Target, a YbjN domain-containing protein from Rhodovulum: MKRLVHALWALPLAAQAASADVIASDPDSVLKALQSKGLAATMETDDLGDPKIVSHLTGDSNTEFIVLFYGCTDNVDCSSVQFYVAYDMKDPVTALKMNQWNREWLFTKATLDDEGDPGLEMDVILAKPGIDKKLFMTTIDIWQQSIDAFEDYIDW

Starting design, a 92-residue minibinder: QESEVAREMKAGLRERLASSTDPEERAALIRFLEKFEETGSSRGVPKEDTIALARPLKKAANEEGNMLAAALLRPAKIILELNAPGGPSNSR

Folding the sequences together gives this model.
Amino acid sequence: MKRLVHALWALPLAAQAASADVIASDPDSVLKALQSKGLAATMETDDLGDPKIVSHLTGDSNTEFIVLFYGCTDNVDCSSVQFYVAYDMKDPVTALKMNQWNREWLFTKATLDDEGDPGLEMDVILAKPGIDKKLFMTTIDIWQQSIDAFEDYIDW
Amino acid sequence: QESEVAREMKAGLRERLASSTDPEERAALIRFLEKFEETGSSRGVPKEDTIALARPLKKAANEEGNMLAAALLRPAKIILELNAPGGPSNSR
């Protein structure tokens, strides 16, 4: 009787290891998550040899954004990603306008480049053990909604 | 005229130069700052000089084992992307 109880308790624990779907050390997991949202997405290599993804929003805007990989060792085993979009504005945007966004909105960071053009960034930790694919799908939804809101905010 | 962001970016790079002990990093910082000052924009810095700056910063961050020590790596990657043909900058 005591040996049957030990065998029953051992089996359920082995099934718990299979849940993490998206991790920066596997750039294809990020690419496939974007593609499963229906976004056009292509794997590339940045000028430092690290992975990079180029993607686009769906819909009328067709806004282009990138996913940069950080925390890489010899261009592999990366630990985080940054979603990034930028806009070449006719008129310069003020740093105060970016700061107002940053105070009023969650999840994203608004910045200016050194020519006064705005950009939007979202950093995501994807180190071991990674994150569940459904959680990453929500992360992509937040990014898309943030771009839409930001474009209205900067009068794009 | 020099933007506020350009002024603050140069100040940050000069601070890093003052604290750097790596000869490769120091040489890359000096060259980047010289080209930045000459042209007034990071877009006027040759791609090779931006790559040369980013490489030792990436190496230093890895050796320190602190992802926050890589603070200058993000600006260099963004400059490289914004200056690339067909980069992520949307236009009208």

The site is a face of β-strands and their adjoining loops. The target's I66, L68, Y70 and Y84 offer nonpolar and aromatic surface, flanked by acidic groups at D46, D47 and D50, at D113 to E115, and at E121 and D123. The binder meets it mainly with helices 3 and 4, its loops and its C-terminal tail.

All structures here are predicted, and every binding outcome is computed from them rather than measured. Each variant makes one or more replacements in the binder and is compared with the incumbent, the best design so far.

## Positions 47 and 78

Binder K47, in helix 3, forms a salt bridge with target D47, while I78, in helix 4, rests against target Y84. What does K47→Y/I78→Y do?

The variant ranks worse. Y47 hydrogen-bonds to target D47, and Y78 still meets Y84. Giving up a charge pair may be costly, as may the added bulk at 78, but the two effects cannot be separated.

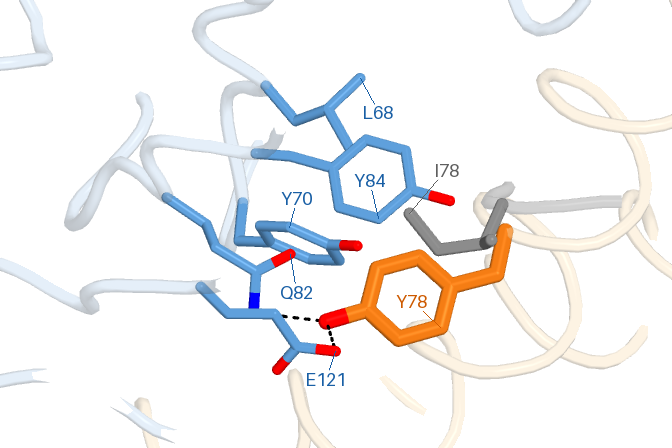
I78→Y beside target L68, Y70, Q82, Y84 and E121, with the old side chain gray, the new one orange and the target's residues blue. Throughout, dashed lines are the polar contacts of just the one model drawn; the description keeps to bonds found in a majority of the models.

## Position 4

Binder E4, in helix 1, has no lasting contact with the target. Does E4→Q matter?

Predicted binding is unchanged. Q4 makes no steady contact either, so this charge probably lies too far from the acidic site to count.

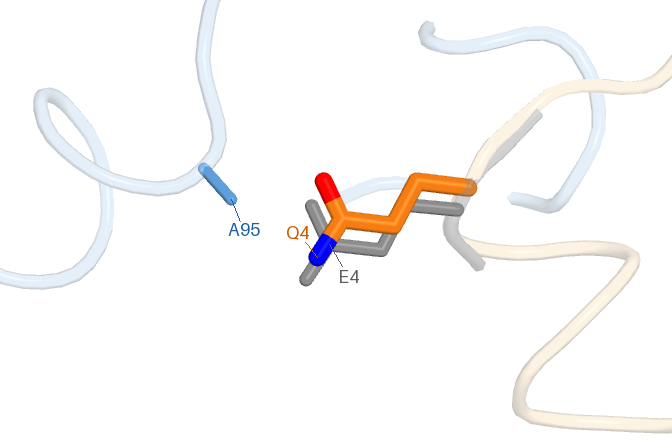
E4→Q, shown with target A95.

## Position 64

The binder's E64, in helix 3, does not engage the target. What follows from shortening it with E64→D?

The variant ranks better and becomes the incumbent. D64 also stays out of contact, but binder N62 gains a hydrogen bond to the backbone of target C72, and binder P88 a backbone hydrogen bond with target A86. Any benefit seems indirect, perhaps a small change in how the binder sits.

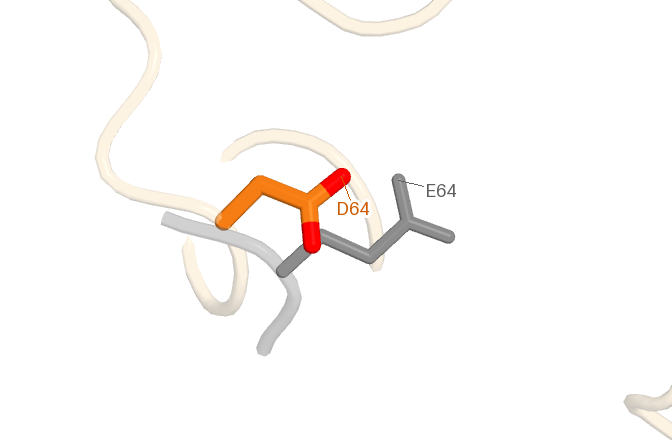
E64→D, with no target residue close enough to draw.

## Leucine at 77

Binder K77, in helix 4, forms salt bridges with target D46 and D50, lies against L48 and Y70, and hydrogen-bonds to the backbone of F69. How does K77→L fare?

Predicted affinity falls. L77 only grazes target Y70. Leucine can neither pair with the aspartates nor donate a side-chain hydrogen bond, which likely explains the loss.

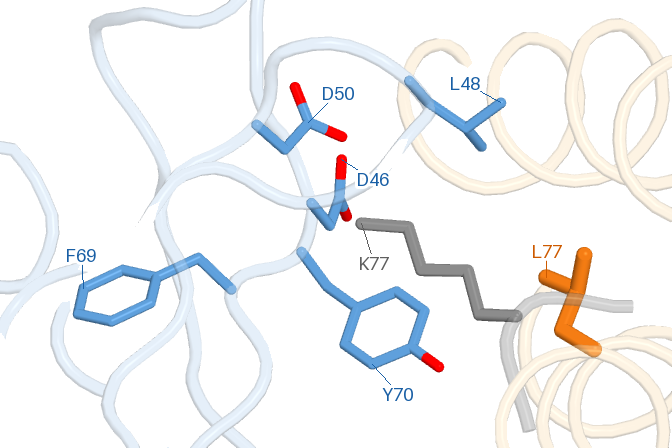
K77→L among target D46, L48, D50, F69 and Y70.

## Arginine at 80

In the incumbent, L80 of helix 4 just brushes target D47. What happens with L80→R?

The variant ranks far worse. R80 lies against target Y70 and forms no salt bridge. Meanwhile binder K77, I78 and E81 lose their packing against target L48, Y84 and K52, respectively. A long, charged side chain here appears to unsettle the whole helix.

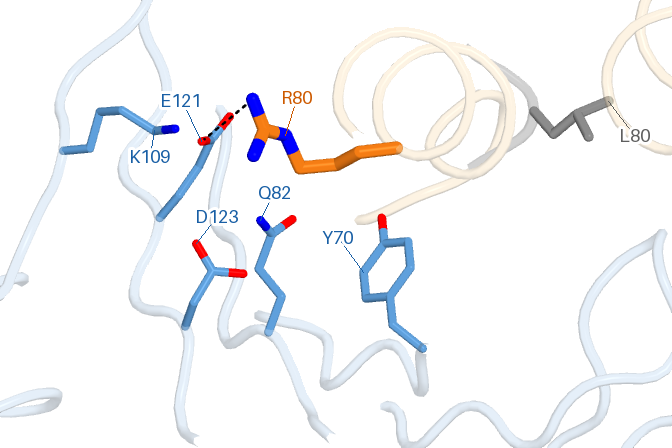
L80→R with target Y70, Q82, K109, E121 and D123, the old binder laid onto the new pose.

## Position 49

Binder D49 sits in helix 3 without a steady partner on the target. Does D49→E make a difference?

The two designs rank about the same. E49 keeps the charge and also finds no partner, so the extra length presumably goes unnoticed.

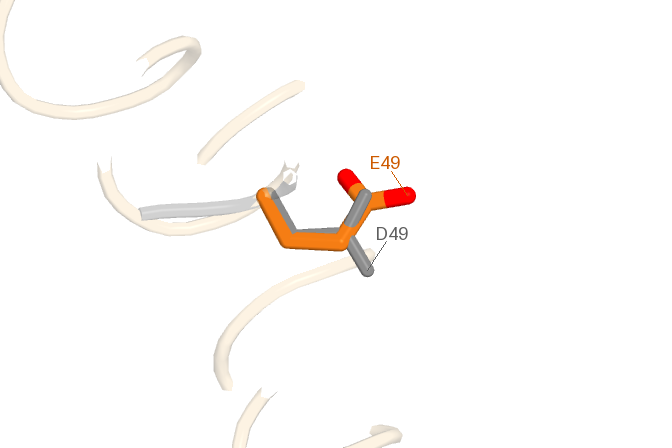
D49→E, with no target residue within drawing range.

## Histidine at 80

Binder L80 has only its glancing contact with target D47. How does the ring introduced by L80→H fit?

Predicted binding is sharply reduced. H80 hydrogen-bonds to target Q82 and meets Y84 and E121, but the binder shifts, and its K77 loses the salt bridge with target D46. Together with the arginine result, this suggests that leucine helps maintain a favorable pose despite touching so little.

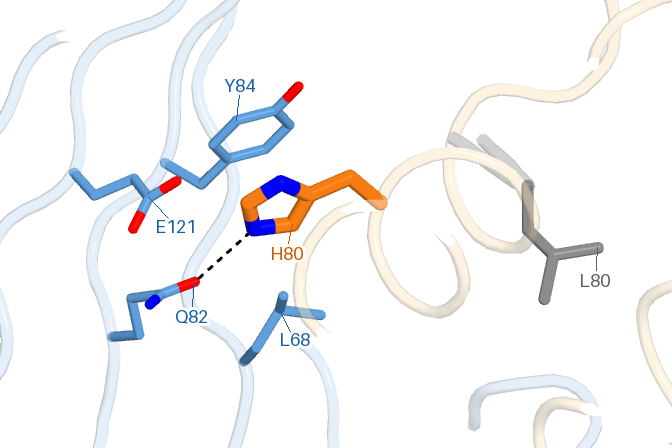
L80→H with target L68, Q82, Y84 and E121, the old binder superimposed on the new pose.

## Arginine at 77

Binder K77 links target D46, D50 and the F69 backbone while lying against L48 and Y70. What comes of K77→R?

Predicted affinity holds steady, and the incumbent keeps its lysine. R77 reproduces all of these interactions, suggesting that the position needs a long, positive hydrogen-bond donor and accepts either kind.

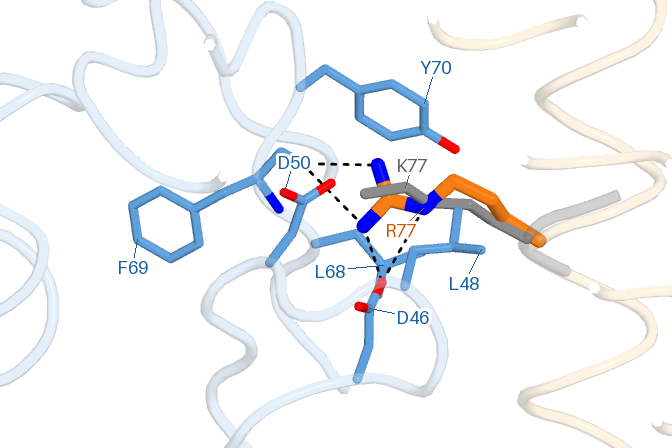
K77→R among target D46, L48, D50, L68, F69 and Y70.

## Positions 56 and 88

Binder P56, in helix 3, has no steady target contact. P88, in the tail, touches target I66 and Y84 and shares a backbone hydrogen bond with A86. What is the effect of P56→R/P88→F?

Predicted affinity rises, and both replacements enter the incumbent. F88 spreads across target E64, F65, I66, Y84, V85 and A86, while R56 makes no lasting contact. The larger ring may cover the strands better, and removing a proline may steady helix 3, but neither replacement can be credited alone.

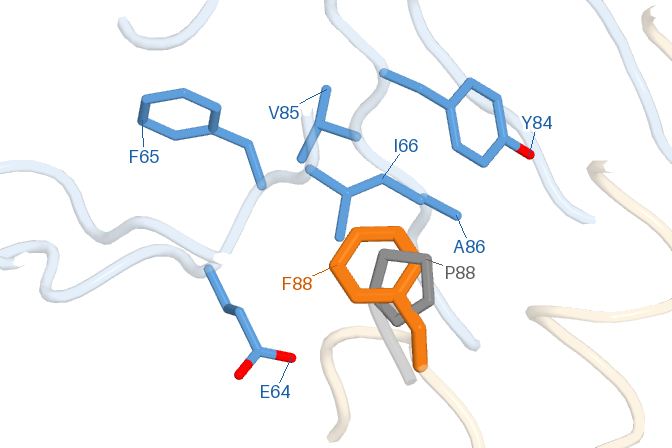
P88→F against target E64, F65, I66, Y84, V85 and A86.

## Position 55

Binder R55, in helix 3, skims target D47 and L48. What does trimming it with R55→A do?

Predicted binding stays about level, and R55 remains. A55 still grazes target L48. The arginine forms no salt bridge despite the nearby aspartate, so there is probably little to lose.

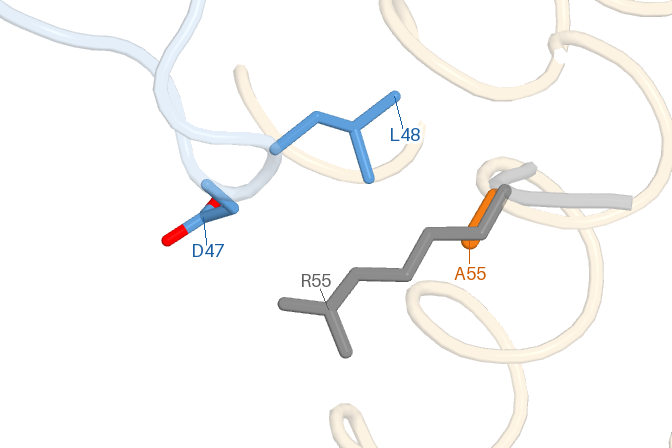
R55→A near target D47 and L48.

## Position 62

Binder N62, in helix 3, hydrogen-bonds to the backbone of target C72. How does the longer amide of N62→Q compare?

It ranks worse. Q62 retains the hydrogen bond, so the contacts do not explain the drop. The shorter asparagine may make the same bond at less cost in flexibility.

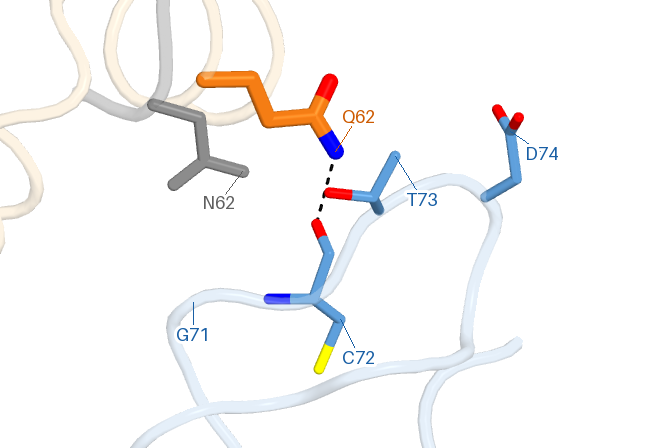
N62→Q beside target G71, C72, T73 and D74.

## Position 75

Binder P75 lies in helix 4, between residues that touch the target, but has no steady contact itself. What does P75→L bring?

Predicted binding is improved, making this variant the incumbent. L75 does not engage the target either, yet its neighbors R74 and K77 gain packing against target D123 and D46, respectively. Leucine restores the backbone NH that proline lacks, which may help the helix present those side chains.

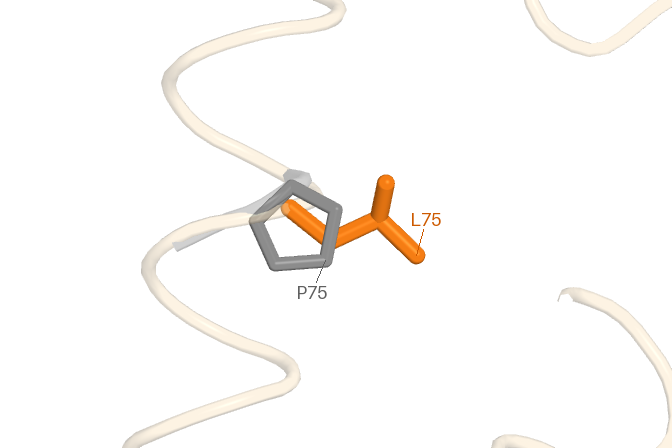
P75→L, with no target residue near enough to show.

## Tyrosine at 77

Binder K77 now rests against target D46 and Y70, pairs with D46 and D50, and hydrogen-bonds to the F69 backbone. Where does K77→Y rank?

It ranks far worse. Y77 touches target L48 and Y70 and hydrogen-bonds to D50, but the salt bridges and the bond to F69 disappear. With leucine also costly and arginine tolerated, positive charge looks like the deciding property.

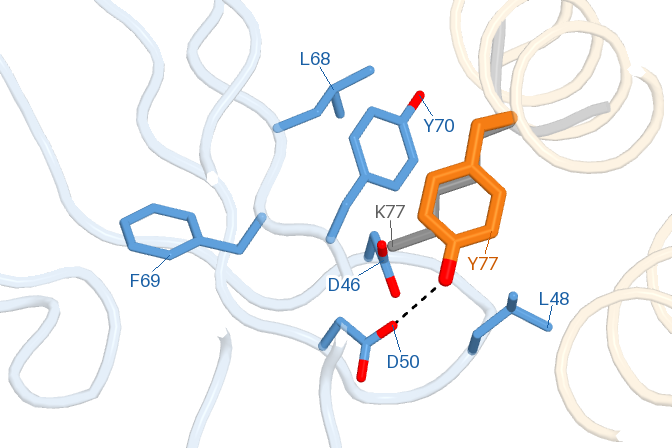
K77→Y among target D46, L48, D50, L68, F69 and Y70.

## Positions 3 and 92

Near one end of the binder, S3 lightly touches target D114. At the other, R92 lies against target W156 and hydrogen-bonds to its backbone. What results from S3→G/R92→A?

Predicted affinity is essentially unchanged, and the incumbent stands. G3 has no steady contact, and A92 only brushes target W156. Chain ends are often mobile, which may make their contacts worth little.

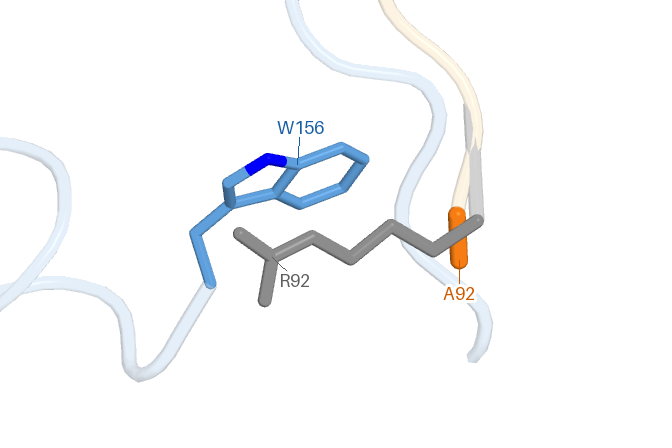
R92→A next to target W156.

## Position 43

Binder R43, in a loop, forms salt bridges with target D113 and E115 and lies against the latter. How does R43→L perform?

The variant ranks about the same, so R43 stays. L43 keeps the packing on target E115 without the salt bridges, while binder S41 gains a hydrogen bond to target D114. That may compensate, or water may weaken these peripheral charge pairs enough to make them dispensable.

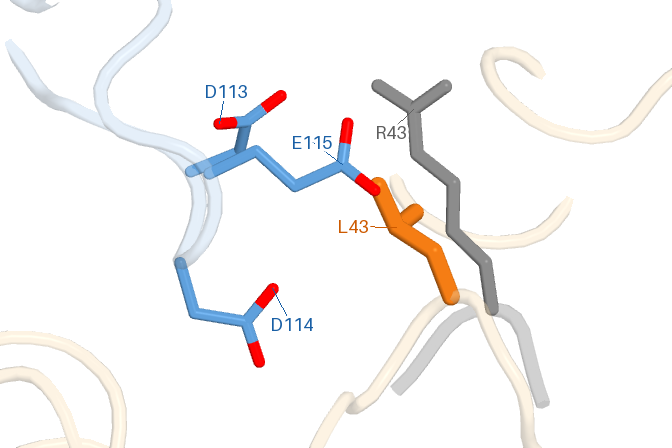
R43→L beside target D113, D114 and E115.

## Position 88

Binder F88 covers target E64 to I66 and Y84 to A86. What changes with F88→H?

Predicted binding is much the same, and F88 is retained. H88 meets target V54, E64 and I66 and hydrogen-bonds to E64. This polar contact may offset the lost packing, so either ring seems acceptable.

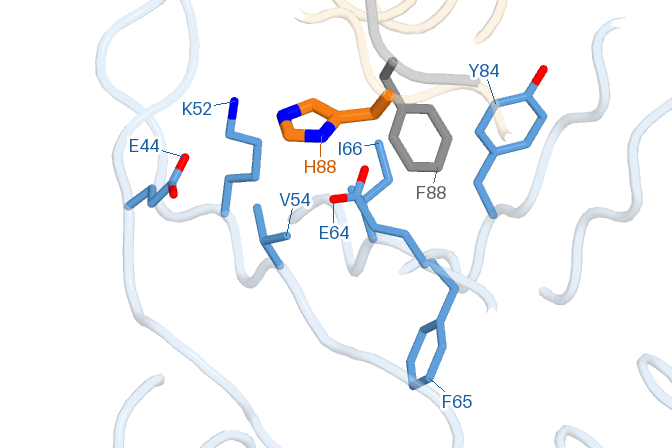
F88→H with target E44, K52, V54, E64, F65, I66 and Y84.

## The resulting design

The best design overall carries P56→R/E64→D/P75→L/P88→F. It ranks far better than the starting design, and its interface is predicted with confidence.

Final sequence: QESEVAREMKAGLRERLASSTDPEERAALIRFLEKFEETGSSRGVPKEDTIALARRLKKAANEDGNMLAAALLRLAKIILELNAPGGFSNSR

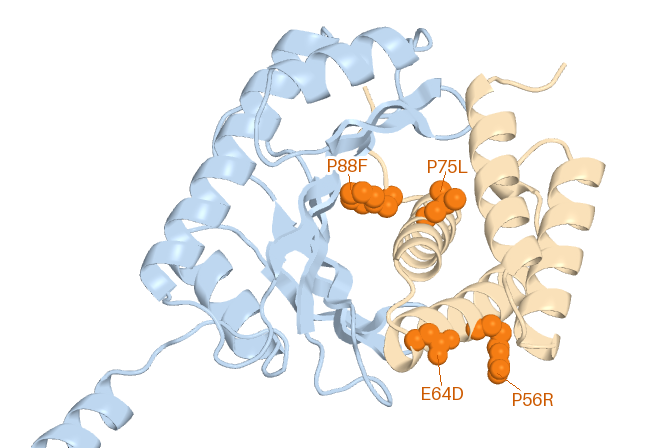
The whole final complex, with the target pale blue, the binder pale orange and the side chains that differ from the start as orange spheres.

## What this target wants

The predictions favor a well-seated helix 4 across the target's strands. The clearest requirement is lysine or arginine at binder position 77, reaching target D46, D50 and the F69 backbone. Around it, binder L73 and R74 meet target Y70, R74 pairs with D123, I78 covers Y84, and E81 pairs with K52, though none of these roles is tested in isolation.

On the flanks, the predictions favor asparagine over glutamine at binder position 62, facing the target's C72 backbone, and accept phenylalanine or histidine at 88, over target I66. Positions without direct contact matter too: leucine outranks proline at binder position 75, and aspartate outranks glutamate at 64. Binder positions 3, 4, 43, 49, 55 and 92 tolerate the replacements tried.

The predictions argue against an uncharged residue at binder position 77, arginine or histidine in place of L80, and the pair of tyrosines at 47 and 78. Although the site is acidic, positive charge appears most valuable where it is held closely against its partners, and new contacts do not seem to make up for unseating helix 4.